# Mutating a nanobody against a large polyvalent protein-associated domain-containing protein

The target is a bacterial large polyvalent protein-associated domain-containing protein.

Target sequence: MTINQYEQYIQEKGWDDRFRYMLLDRMRADCDYFLGNGQIYGNHLWAENVADQIGYMKALWESFPEDGKPEWLTMEQILNYEQEMLALLAANSGSKD

Starting nanobody: EVQLVESGGGLVQPGGSLTLSCAASGSISNFNKMAWYRQAPGKKRELVAGILALGRTSYMDSVKGRFTISRDNAKNSVYLQMNSLRAEDTAVYYCAARGILFSDFNYWGQGTLVTVSS

This is the structural model for those sequences.
């Protein structure tokens, strides 16, 4: 079994579906806040880092079976958040990009 | 319901070292972040070091290279190794934790005093 660090973390927690939906939705809302406020360092994100935030969101989304994926978030949308947030970080970053 | 208890504070001379420990009464795997704060008399409480669930660490600028935060999940403990101590490091040091769904630190210890003085 080949799983990344975010998938391993989610698997080890053993959270039920309701908790995982709530956490994923919270992480999505953090992304909206980040994009709406021009954040430079991501300290308002649950994971406090864009790469980690997106990694967790992908792992949570993939943890649901095909018939249990959230209706309100697709993998395409997660990838779009990643692209936009990284672009914003690079545009606002001085010495840290 | 979860309690954080700091230990390891004391009097140390400039240039000395000290290790602070923070023991949690429950599993620290229930937190997405743990941190050390400090507060000197007459000053605002400030974040010294933080450690996230997957091990990413952060430090305030003035302690980078001198302090190291670490975590031992099996012992439900977080540590702050403080080296090359200076007089300005004198403060009450607090352990703090943030639950998975919380936006802010919601668990705090009572603090341990570190005094750096000749």
């Amino acid at each position: 079994m080949t799983i990344n660090q975010y998938e391993q973390y989610i698997q080890e927690k053993g959270w039920d579906d309701r908790f995982r939906y709530m956490l994923l939705d919270r992480m999505r809302a953090d992304c909206d806040y980040f994009l709406g406020n021009g954040q430079i360092y991501g300290n308002h994100l649950w994971a406090e880092n864009v790469a980690d935030q997106i990694g967790y969101m992908k792992a949570l989304w993939e943890s649901f079976p095909e018939d249990g994926k959230p209706e309100w978030l697709t993998m395409e949308q997660i990838l779009n958040y990643e692209q936009e947030m990284l672009a914003l970080l690079a545009a606002n970053s001085g010495s840290k990009d | 319901e979860v309690q954080l208890v700091e230990s390891g504070g004391g009097l140390v001379q400039p240039g000395g070292s000290l290790t602070l420990s923070c023991a949690a009464s429950g599993s620290i795997s229930n937190f997405n972040k743990m941190a050390w704060y400090r507060q000197a008399p007459g000053k605002k409480r400030e974040l010294v070091a933080g450690i996230l669930a997957l091990g990413r660490t952060s430090y305030m600028d003035s302690v980078k290279g001198r302090f190291t935060i670490s975590r031992d999940n099996a012992k439900n403990s977080v540590y702050l190794q403080m080296n090359s101590l200076r007089a300005e490091d004198t403060a009450v040091y607090y352990c703090a934790a943030r639950g998975i769904l919380f936006s802010d630190f919601n668990y705090w210890g009572q603090g341990t005093l570190v005094t750096v003085s000749s």

Every structure and every effect on binding described here is computed rather than measured.

## R56N

In the nanobody's CDR2, R56 forms a salt bridge with target D52 and rests against target N49. With asparagine here, predicted affinity is far lower. The mutant cannot be placed reliably on the target, probably because a short, neutral amide cannot replace arginine's reach and charge.

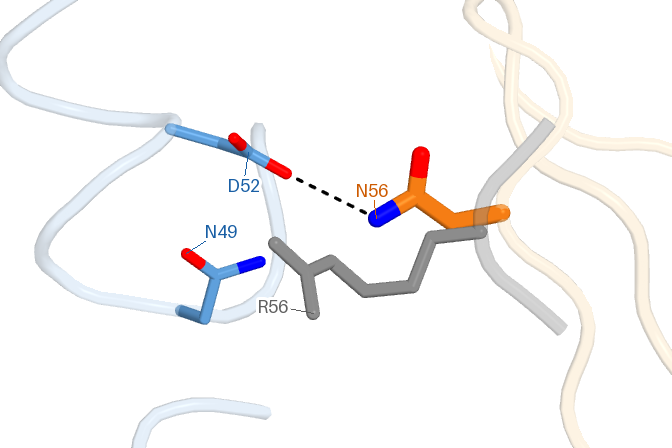
R56N, with the old side chain in gray, the new one in orange, and target N49 and D52 in blue. The close-ups each come from a single predicted structure, whose polar contacts are dashed; a bond that most other predictions lack is treated as absent in the text.

## N32L

N32, in CDR1, lies against target W46. Changing it to leucine is predicted to be neutral, and the parent sequence stays. Leucine still meets W46, while CDR3 trades contacts: R98 and S103 gain hydrogen bonds, I100 and L101 leave target L23, and L101 loses its backbone bond to target R26. These shifts may roughly cancel.

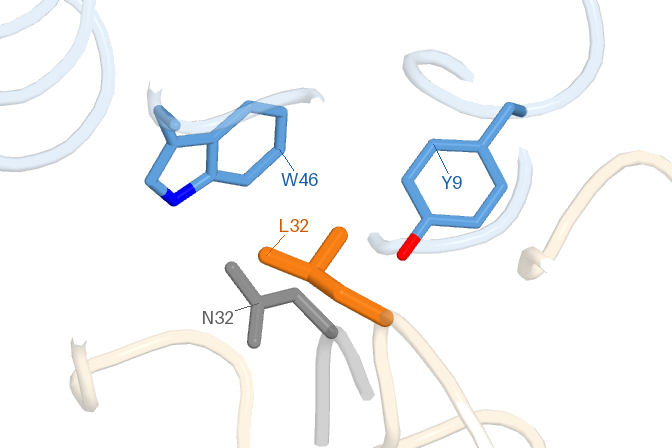
N32L with target Y9 and W46.

## R98H

R98 of CDR3 makes a salt bridge with target E48. Histidine is predicted to diminish binding greatly, and no dependable complex emerges. Being shorter and mostly uncharged at neutral pH, it is probably a poor partner for the glutamate.

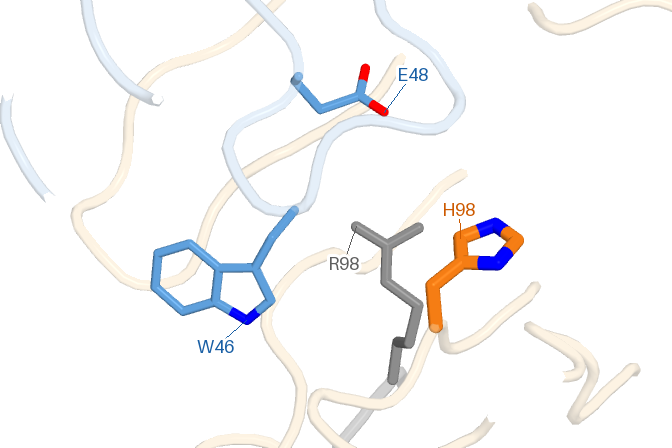
R98H beside target W46 and E48.

## N32A

This mutant trims the binder's N32, which touches target W46, to alanine. The change is predicted to be harmful, and the binding geometry becomes uncertain. Since leucine is tolerated, the position seems to need enough bulk to reach the tryptophan more than it needs an amide.

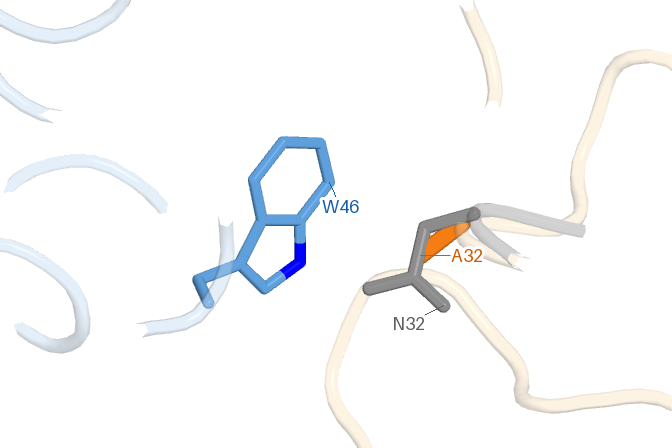
N32A next to target W46.

## L54Y

L54 of CDR2 nestles among the target's helical residues Q5, Y6, Y9 and Y56. A tyrosine in its place is predicted to be strongly deleterious. There is no trustworthy bound structure to inspect, but the rigid ring may be too large for this site.

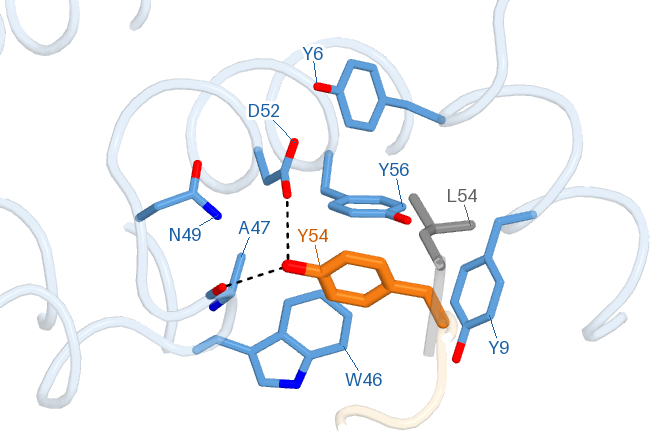
L54Y among target Y6, Y9, Y56 and nearby residues.

## K33A

K33 in CDR1 lies along target E48 and forms a salt bridge with it. Predicted affinity is much lower with alanine, and the mutant finds no convincing placement. The likely cause is that a methyl group supplies neither the charge nor the packing.

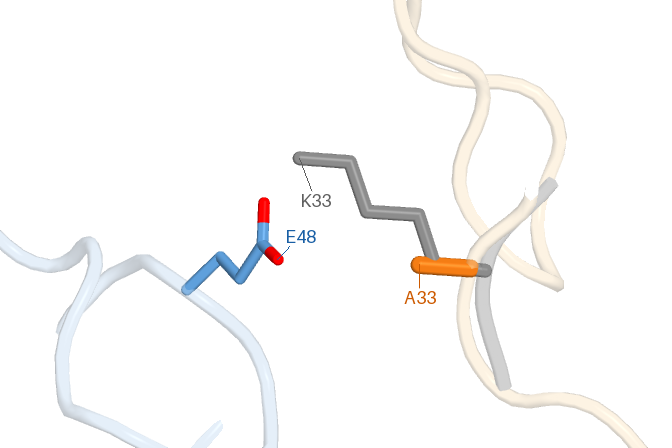
K33A with target E48.

## K33N

Here the same binder lysine, paired with target E48, becomes asparagine. This is predicted to be very harmful, leaving the complex poorly defined. Together with the alanine result, it suggests that polarity alone cannot stand in for a long, positive side chain.

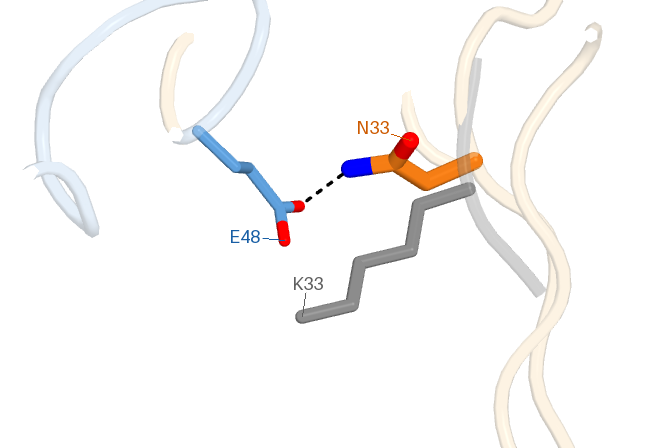
K33N with target E48.

## L52Y

L52, in CDR2, also leans against target E48. Mutation to tyrosine is predicted to diminish binding sharply. Its new contacts cannot be assigned with confidence, though an aromatic ring might crowd E48 and disturb that residue's salt bridges.

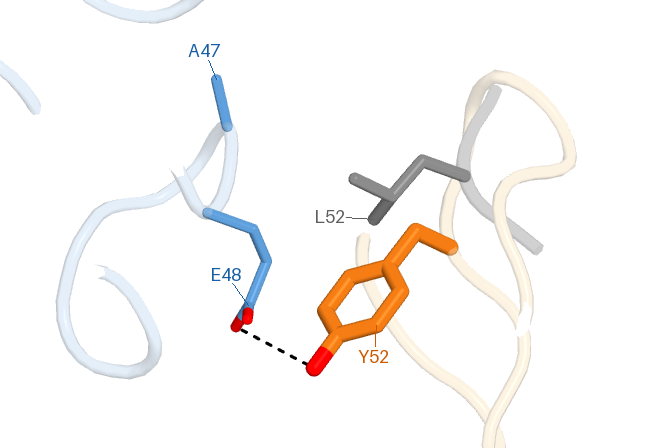
L52Y near target A47 and E48.

## I100P

I100 of CDR3 sits against target W15, F19, L23 and W46, and its backbone hydrogen-bonds to W46. Predicted affinity is lower with proline, and no clear binding mode appears. Proline restricts the backbone, lacks an amide hydrogen and has less reach, any of which could matter.

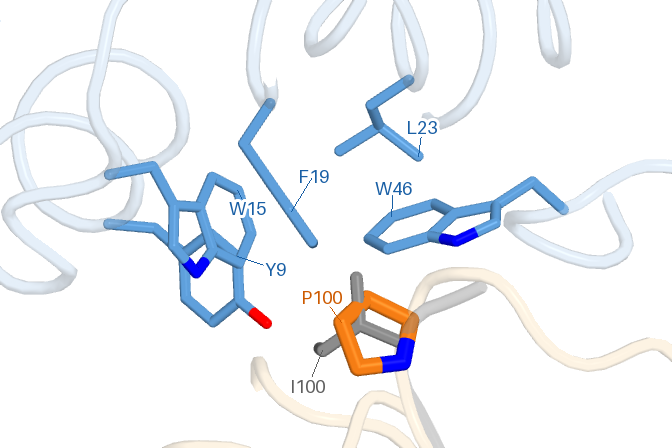
I100P with target Y9, W15, F19, L23 and W46.

## A53P

A53, in CDR2, touches target Y9. Proline here is predicted to boost binding, so A53P enters the parent sequence. P53 touches the same tyrosine, so no new contact explains the gain. Its ring may fit Y9 more snugly or steady the loop in its bound shape.

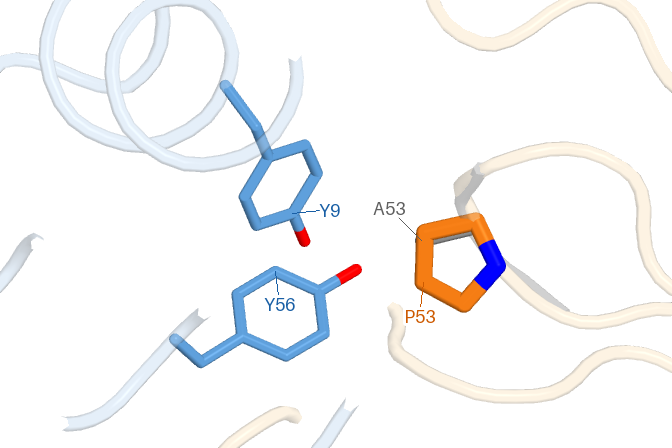
A53P beside target Y9 and Y56.

## S103R

S103 of CDR3 only grazes target R26. Replacing it with arginine is predicted to be beneficial, and the parent sequence becomes A53P/S103R. R103 forms a salt bridge with target D30 and a hydrogen bond to the backbone of target H44. These gains apparently outweigh the cost of approaching the positive R26.

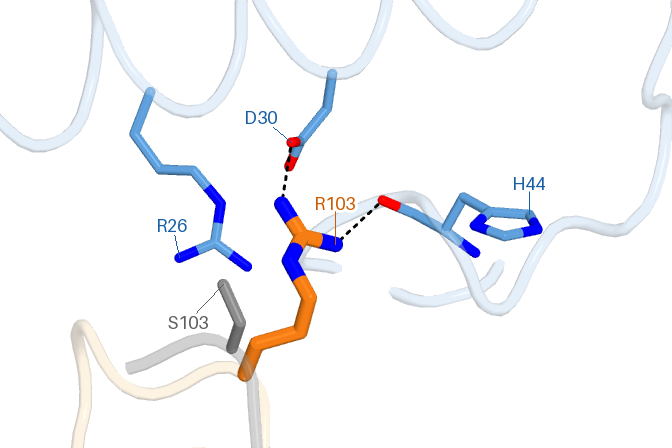
S103R with target R26, D30 and H44.

## L52K

The binder's L52, in contact with target E48, now becomes lysine. Predicted affinity is far lower, and the model offers no reliable arrangement of the two proteins. A nearby acid does not guarantee that a positive charge helps. As tyrosine also fares badly, the position probably suits a compact, nonpolar side chain.

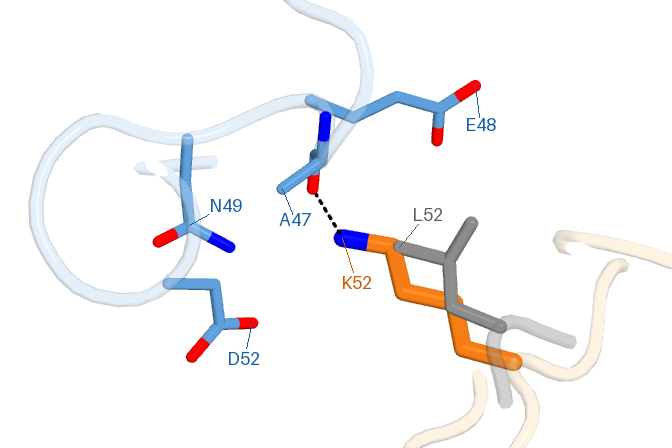
L52K near target A47, E48, N49 and D52.

## K33N in the A53P/S103R background

Asparagine again replaces the binder's K33, a salt-bridge partner of target E48. The mutation is still predicted to be strongly deleterious, with no well-defined complex. The gains elsewhere do not appear to make this charge pair dispensable.

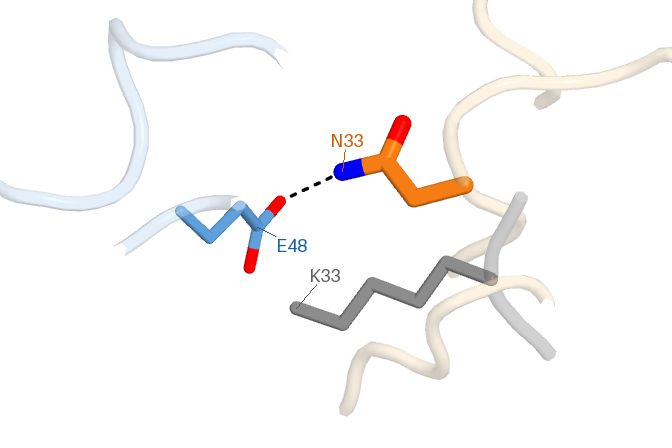
K33N beside target E48.

## L54S

This mutant puts serine at binder position 54, where leucine contacts target Q5, Y6, Y9 and Y56. Predicted affinity is much lower. S54 makes a backbone hydrogen bond to Y56 but loses the packing. Elsewhere, binder R56 gains contact with target N49, and binder L101 with target M22, apparently without compensating. Serine seems too small and polar, and tyrosine too large.

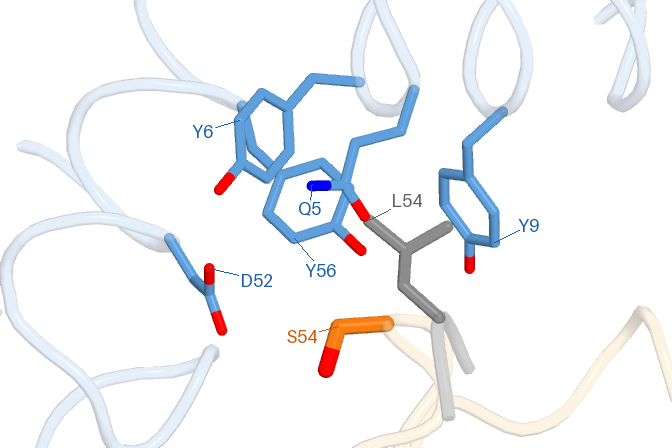
L54S among target Q5, Y6, Y9, D52 and Y56.

## D104E

D104 in CDR3 has no lasting contact with the target. Lengthening it to glutamate is predicted to be harmless but no help, so the mutation is not kept. E104 also stays unengaged, although binder R103 now rests on target R26. Preserving the charge outside the contact surface presumably changes little.

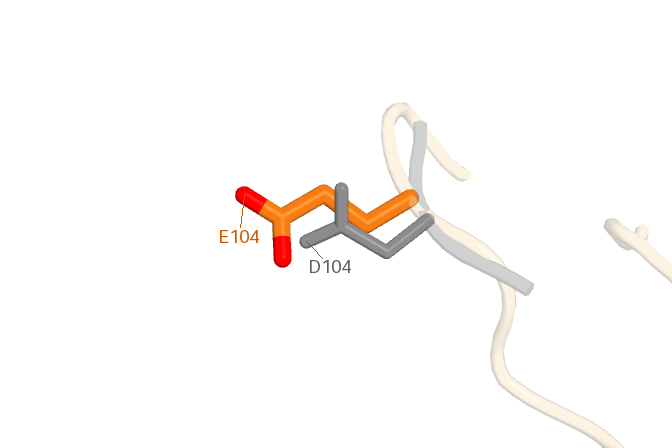
D104E, with no target residue close enough to draw.

## F102A

F102 of CDR3 makes only glancing contact with target R26. Alanine is predicted to be helpful here, and F102A joins the parent sequence. A102 brushes R26 just as lightly, so the contacts do not explain the result. Removing a bulky, little-used ring might let the loop settle more easily.

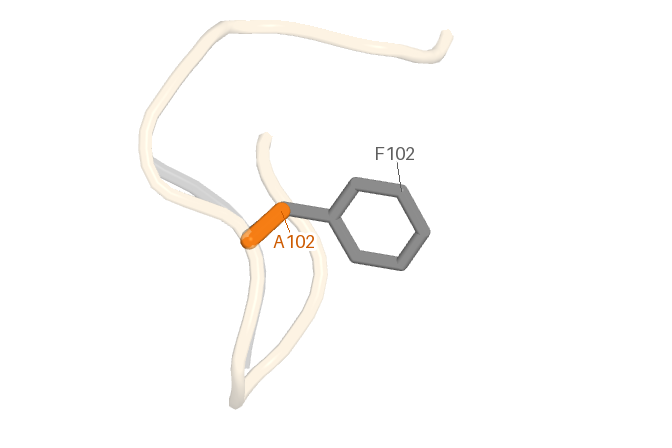
F102A, with no target residue near enough to show.

## R56Y

In the parent sequence, R56 retains its salt bridge with target D52. Substituting tyrosine is predicted to diminish binding severely. Y56 holds no stable contact with the target. Since both a small and a large neutral residue do poorly, the lost charge is the likeliest reason.

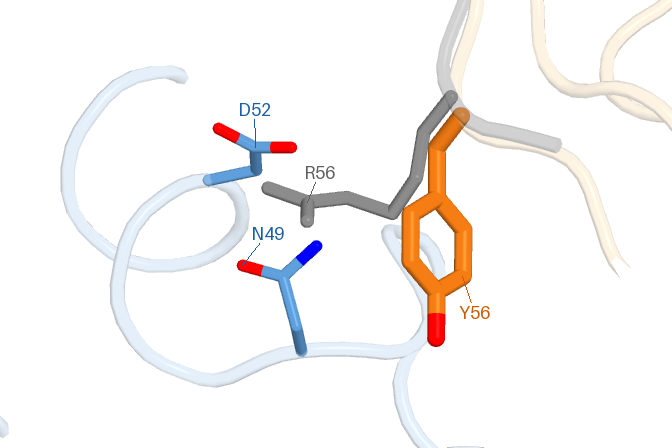
R56Y with target N49 and D52.

## The final design

The best design is A53P/F102A/S103R. Its predicted affinity is far higher than that of the starting nanobody, and its interface is modelled with moderate confidence.

Final sequence: EVQLVESGGGLVQPGGSLTLSCAASGSISNFNKMAWYRQAPGKKRELVAGILPLGRTSYMDSVKGRFTISRDNAKNSVYLQMNSLRAEDTAVYYCAARGILARDFNYWGQGTLVTVSS

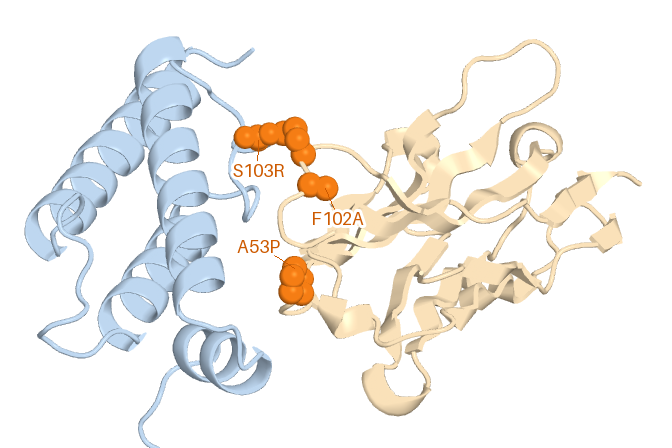
The whole final complex, with the target in pale blue, the nanobody in pale orange and the side chains of A53P/F102A/S103R as orange spheres.

## What this target wants from a binder

The predictions favor long, positive side chains aimed at the target's acids: binder K33 and R98 at E48, binder R56 at D52, and binder R103 at D30.

They also favor well-fitted nonpolar packing. In CDR2, L52 lies against target E48, P53 against target Y9, and L54 among target Q5, Y6, Y9 and Y56. In CDR3, I100 covers target W15, F19, L23 and W46. Binder position 32 accepts asparagine or leucine against W46. The binder's L101 adds packing, and both it and S29 make backbone hydrogen bonds, though neither is tested by mutation. At the binder's periphery, alanine is preferred to phenylalanine at 102, and either acid serves at 104.

The predictions argue against removing the binder's positive charge at 33, 56 or 98, placing tyrosine or lysine at 52, using tyrosine or serine at 54, or shrinking 32 to alanine. Proline depends on its setting: it is favored at 53 and disfavored at 100.